Interviewer: The target is glycine–tRNA ligase from the PVC group: MIEPSVGVDRTLLAALCAAYDEDEIEGEKRVVLHLNPRIAPVRAAVFPLVKNKPELVDLSDQLYRKLKRRWNVAYDASGAIGRRYRRMDEVGTPYCITVDFDSLESGTFTVRDRDTTTQTRMNETEILAFLSEKIDG

The starting nanobody, numbered sequentially like the target: QVQLQESGGGLVEAGGSLRLSCLGSGLISSFDYVGWFRQAPGKEREFVASIDMDTGSTNYADSVKGRFTISRDNAKNTVYLQMSSLKPEDTAVYYCAGFVYDEDTVWGQGTQVTVSS

Backbone model:
Amino acid sequence: MIEPSVGVDRTLLAALCAAYDEDEIEGEKRVVLHLNPRIAPVRAAVFPLVKNKPELVDLSDQLYRKLKRRWNVAYDASGAIGRRYRRMDEVGTPYCITVDFDSLESGTFTVRDRDTTTQTRMNETEILAFLSEKIDG
Amino acid sequence: QVQLQESGGGLVEAGGSLRLSCLGSGLISSFDYVGWFRQAPGKEREFVASIDMDTGSTNYADSVKGRFTISRDNAKNTVYLQMSSLKPEDTAVYYCAGFVYDEDTVWGQGTQVTVSS
């Protein structure tokens, strides 16, 4: 079967151009791709807030491995949390999940929405249901 | 950007106490979390304690549980680390850090704590 590669390339480019945006968070410029969660190459990312507390790293790795079985999910423990969010914004990842200091006692995590930049706290079961709705839907 | 300045370090005998202070140049309550970290010579910086600036919830490294208490006084724009039953292995430079989602971490300059045997 011969596929019309030129037409596919134009459709992909148009989709990327339509998703591309520049805005501002806390006075700093942000590049963001507003990709539909159902088509984003990386659907979610999991971050420990800091790597200096091994329990956060352990918990974030456990969550990451569970999510990775269902979706293309990234893991990133490098650098300041805000820089990690920006890297995901730039590749159009719609949701970033942060394992923070409260996570160890509560079993809950923050879910950051790429587009609104707001955080919502959810437990693992709520995260699985949320991502299934947004990604698989 | 709020800056952080630590104070209260010094030399103390084993079994003694010190209180460290972390003063904000602006509202320290604007952080989501404030934490204390420490770095001994030749070691990596490690977590000591944190406080959720909204709820007051605290977390501690296992090595300091029961001996250290993190607290806040929003009226004085300060977060404290009360250290008790100090041991020589607590000797380190202690750093205050402020965390806000979507922003870079703010680190203080550090204050030296030395515990003599």

Designer: All structures and effects on binding are computed estimates, untested by experiment.

Interviewer: Take Y33F+F99Y+E103R+D104N. Binder Y33 hydrogen-bonds to target D100 and D102, and binder F99 rests against target L49, V50 and F101. Binder E103 lies beside target E26, and binder D104 pairs with target R83. Better, worse or a tie?

Designer: Predicted to be far worse, with no reliable placement on the target. Losing Y33's hydroxyl or D104's charge could matter, but the effects can't be separated.

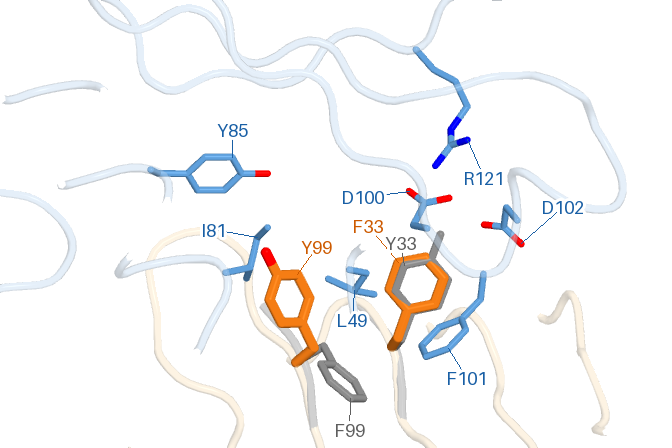
Y33F and F99Y overlaid on the starting pose near target L49, D100 and F101, with old side chains gray, new ones orange and target residues blue. Throughout, dashed lines are the polar contacts of just the one model drawn; a bond that most other predictions lack is treated as absent in the text.

Interviewer: Is E103M alone, removing the like charge beside target E26, expected to increase affinity?

Designer: No, a large decrease is expected. The binding mode becomes uncertain, which the original contacts don't explain.

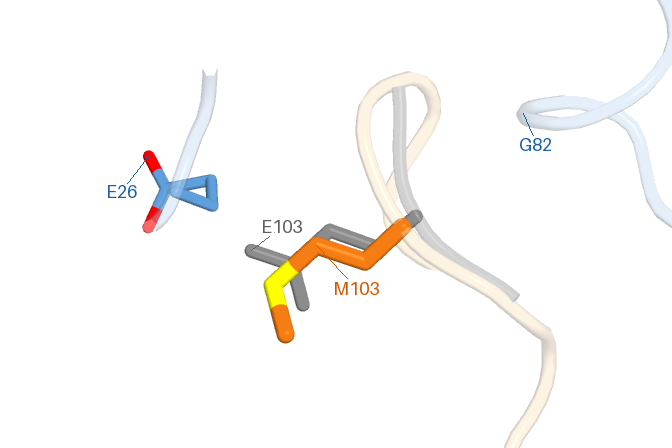
E103M overlaid on the starting pose near target E26 and G82.

Interviewer: Consider D52S+F99Y+Y101L+D104F. Besides F99 and D104, it replaces binder D52, next to target D102, and binder Y101, which hydrogen-bonds to target D100. Does it weaken the interaction?

Designer: Yes, severely in the prediction, and no convincing complex forms. The groups that bond to target D100 and R83 are gone, though no single mutation can be blamed.

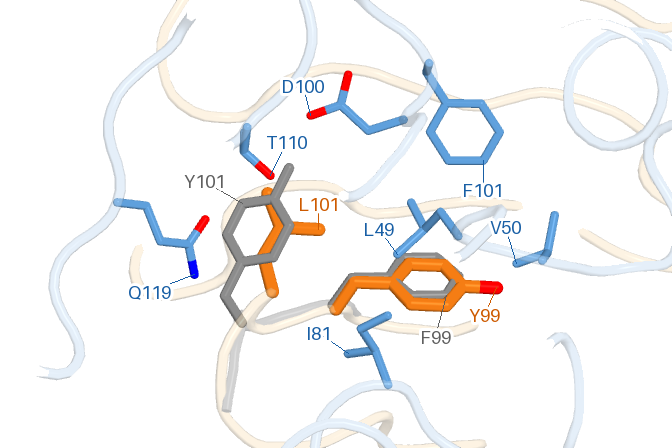
Y101L and F99Y near target L49, F101 and Q119.

Interviewer: Verdict on F99A, which removes the CDR3 ring lying against target L49, V50 and F101?

Designer: Strongly detrimental, as modelled, with no dependable pose. Alanine is probably too small to cover that hydrophobic patch.

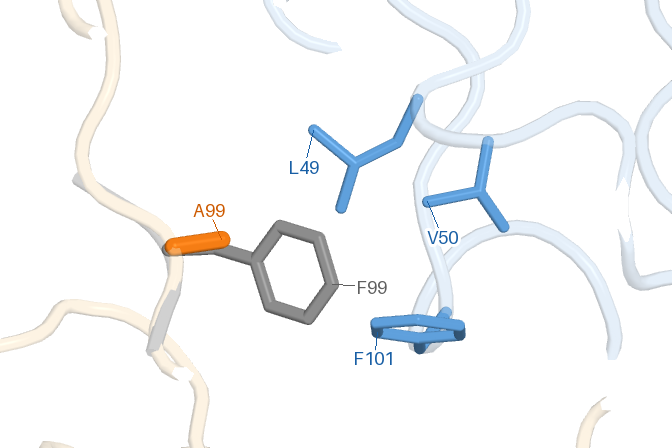
F99A overlaid on the starting pose near target L49, V50 and F101.

Interviewer: Binder D52, in CDR2, presses against the acidic target D102. Is D52N predicted to bind more strongly?

Designer: Yes, it appears to, and it becomes the current lead. Binder N52 hydrogen-bonds to target D102. A neutral amide of similar size likely turns repulsion into attraction.

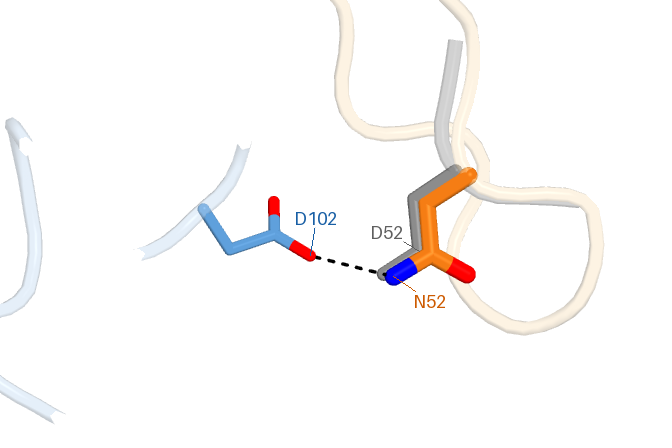
D52N beside target D102.

Interviewer: The binder's own D102, in CDR3, packs against target Y85 and R112 and forms salt bridges with target R86 and R112. How would you tag D102S?

Designer: Worse, by prediction. Serine only grazes target I25, E26 and G82, and binder Y101 loses touch with target Q119. The small side chain gives up both packing and charge pairing, and either loss might be responsible.

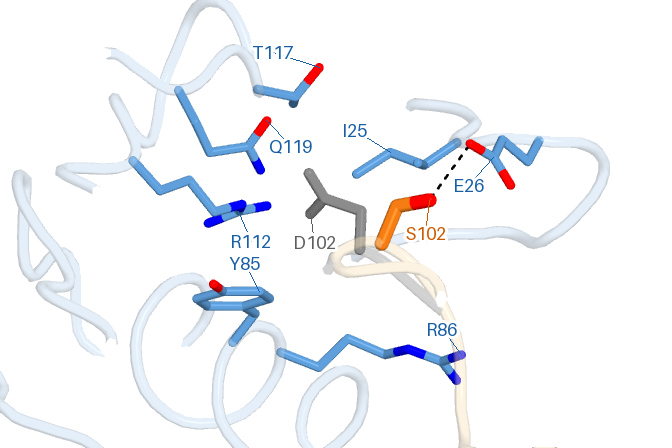
D102S near target Y85, R86 and R112.

Interviewer: In the current lead, binder D104 rests on target A80. Is D104E expected to increase affinity?

Designer: No, little change is expected, so D104 stays. Glutamate forms a salt bridge with target R83 but leaves A80, perhaps an even trade.

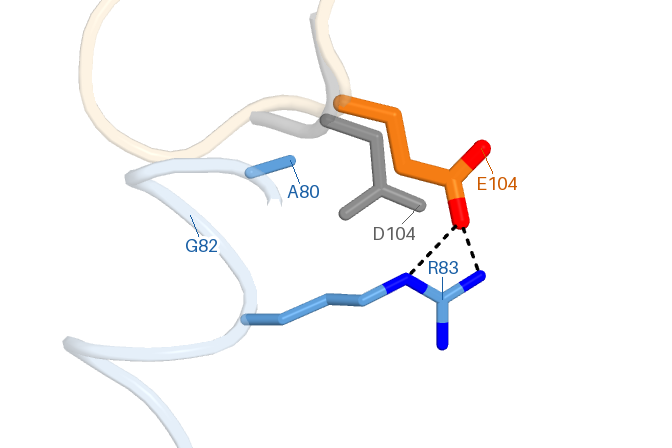
D104E near target A80, G82 and R83.

Interviewer: Next is Y33R+Y101F+D102G+E103T. Both tyrosines hydrogen-bond to target D100, binder D102 holds the target arginines, and binder E103 now has a backbone bond to target G82. Does this weaken the interaction?

Designer: Yes, it is predicted to weaken greatly, with no trustworthy pose. Removing so many polar groups together is a plausible cause.

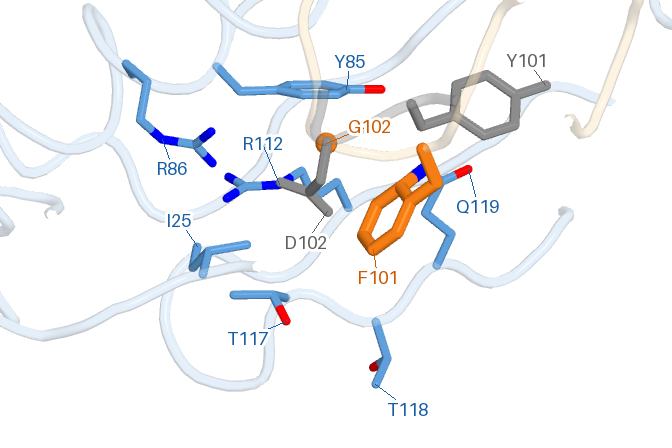
Y101F and D102G near target Y85, R86, R112 and Q119.

Interviewer: Binder S30, in CDR1, has no lasting contact with the target. Verdict on S30D?

Designer: Neutral in the model, and not kept. Aspartate makes no lasting contact either, so its charge presumably has little to act on.

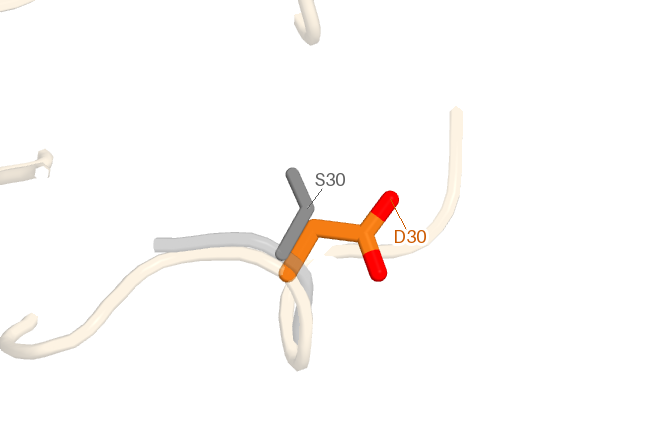
S30D, with no target residue close enough to draw.

Interviewer: Binder I28 also stays clear of the target. Is I28F predicted to bind more strongly?

Designer: No, it appears comparable, and the current lead stands. The ring finds no steady partner, so the extra bulk seems to go unused.

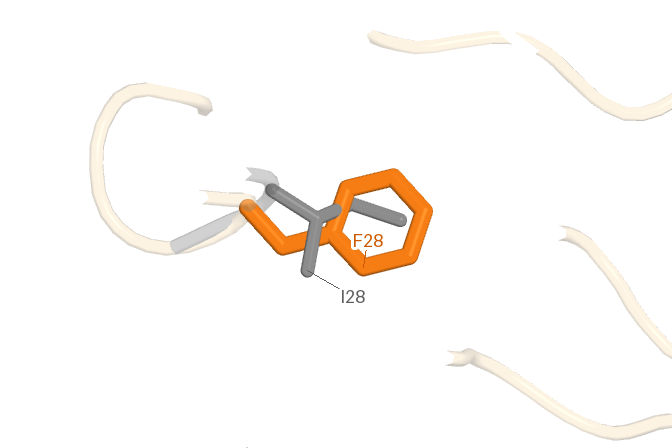
I28F, with no target residue within drawing range.

Interviewer: Binder E103 sits against the like-charged target E26, with its backbone bonded to target G82. How do you tag E103H?

Designer: A predicted tie, so it isn't adopted. Histidine still touches E26, but the G82 bond disappears, as does binder Y101's contact with target T98. Those losses may offset any relief from repulsion.

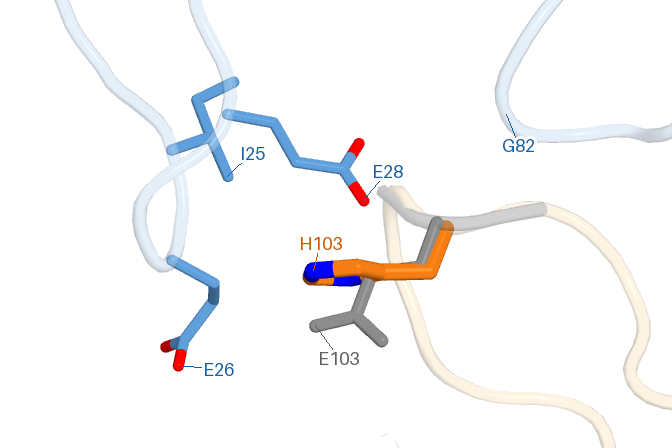
E103H near target E26 and G82.

Interviewer: Binder Y33, in CDR1, lies across target L49, D100, F101 and D102, hydrogen-bonding to both aspartates. Is Y33Q expected to increase affinity?

Designer: No, a large decrease is expected. Glutamine keeps the contact with target F101 and the bond to target D102, but loses L49 and D100. Binder S57 also loses its bond to target D102. Tyrosine probably suits this spot because its ring covers hydrophobic surface while its hydroxyl engages the acids.

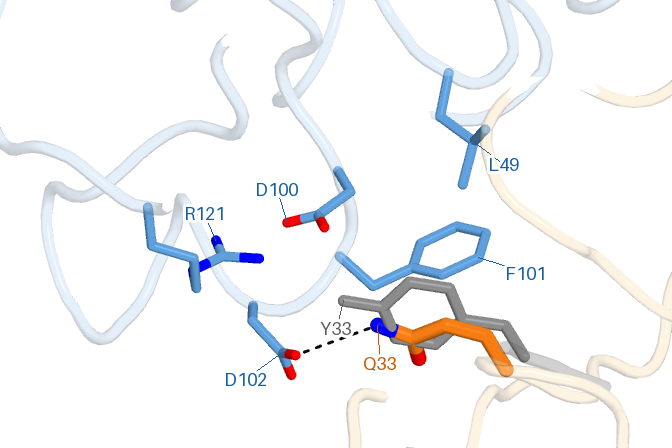
Y33Q near target L49, D100, F101 and D102.

Interviewer: D102M replaces the binder aspartate that meets target Y85, R86 and R112. Does it weaken the interaction?

Designer: No, the predicted interaction is essentially unaffected, and aspartate stays. Methionine loses the salt bridges but still packs against Y85 and R112. Elsewhere, some contacts fade while binder D104 gains a bond to the backbone of target G82. Since serine fared worse, packing here may be able to stand in for charge.

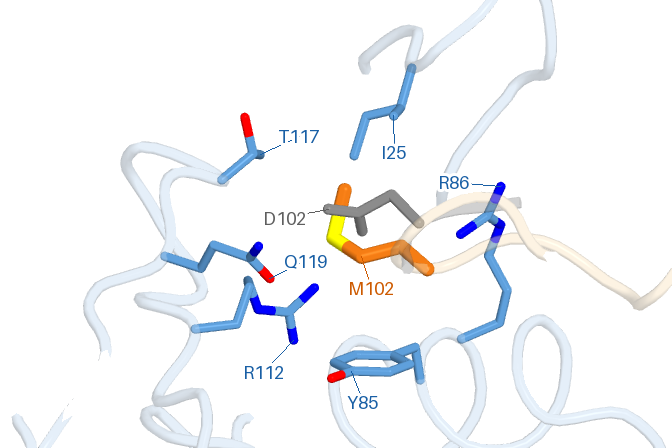
D102M near target Y85, R86 and R112.

Interviewer: Now M53I+V100P+Y101Q+E103M. Binder M53 has no steady contact, and binder V100 only brushes target I81. Binder Y101 touches target Y85, T98, D100, T110 and Q119, while binder E103 meets target E26 and G82. Verdict?

Designer: Beneficial in the prediction, and it becomes the current lead. Binder I53 and P100 make no steady contacts, Q101 keeps only target Q119, and M103 rests on target E26 without repulsion. Binder D104 now packs against target G82 and bonds to its backbone.

Proline might stiffen CDR3 in a useful shape, but no mutation can take the credit alone. E103M by itself fared very poorly in the starting design, so its effect seems to depend on context.

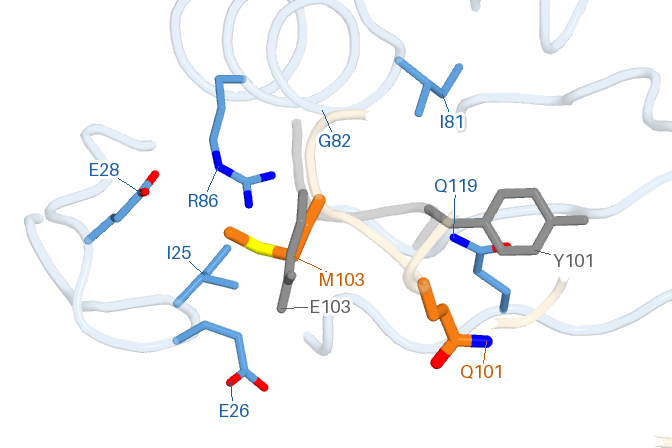
Y101Q and E103M near target E26, G82 and Q119.

Interviewer: In I53M+P100G+Q101L+M103E, the first two binder positions have no steady contacts, while Q101 touches target Q119 and M103 touches target E26. Is it predicted to bind more strongly?

Designer: No, it appears to bind more weakly. Binder L101 still meets Q119 and adds a backbone bond to it, but E103 restores the like charge beside E26, and binder D104 loses target G82. That repulsion or a floppier glycine-containing loop could contribute.

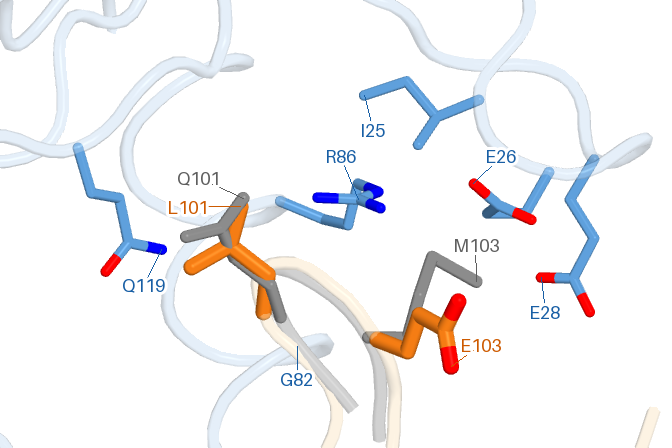
M103E and Q101L near target E26 and Q119.

Interviewer: Take Y33F+S57T+F99N+D104N. Binder Y33 and F99 flank target L49 and F101, binder S57 skims target D102 and E105, and binder D104 holds target A80, G82 and R83. Better, worse or a tie?

Designer: Far worse, as computed, with no credible pose. Losing the ring at binder position 99 echoes F99A, though the missing hydroxyl and charge may matter too.

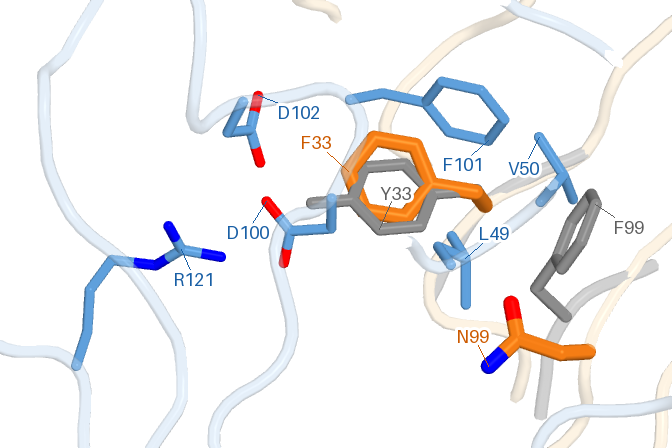
Y33F and F99N overlaid on the current lead's pose near target L49, V50, D100 and F101.

Interviewer: Which design is best overall?

Designer: The one carrying D52N+M53I+V100P+Y101Q+E103M. It has a confidently modelled interface and is predicted to bind far better than the start: QVQLQESGGGLVEAGGSLRLSCLGSGLISSFDYVGWFRQAPGKEREFVASINIDTGSTNYADSVKGRFTISRDNAKNTVYLQMSSLKPEDTAVYYCAGFPQDMDTVWGQGTQVTVSS

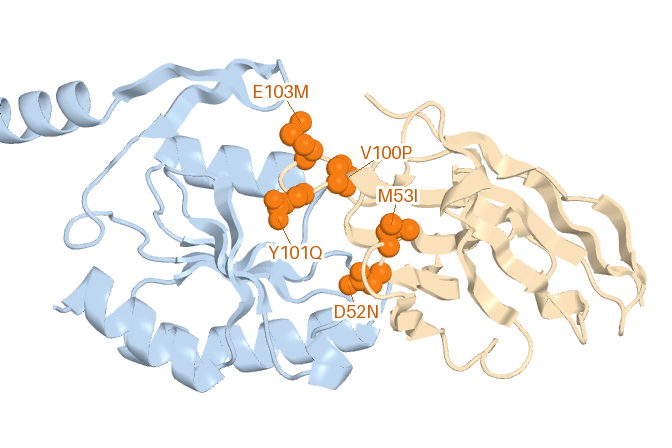
The final complex, with the target pale blue, the binder pale orange and side chains changed from the start as orange spheres.

Interviewer: What does this target want from a binder?

Designer: The predictions favor aromatic rings over target L49, V50 and F101: phenylalanine at binder position 99, and tyrosine at 33, where it also bonds to target D100 and D102. Binder position 52 does better with a neutral amide than with an acid facing target D102. Framework residues F37, R45 and F47 contact target N52 as well, though they were never varied.

Near the target's arginines, the models accept aspartate or methionine at binder position 102, and either acid at 104. Binder Q101 and M103 are favored as part of a set with I53 and P100, with no separate evidence of benefit.

The predictions argue against shrinking binder positions 33, 99 or 102, and show no gain from the mutations at 28 and 30, which stay clear of the target.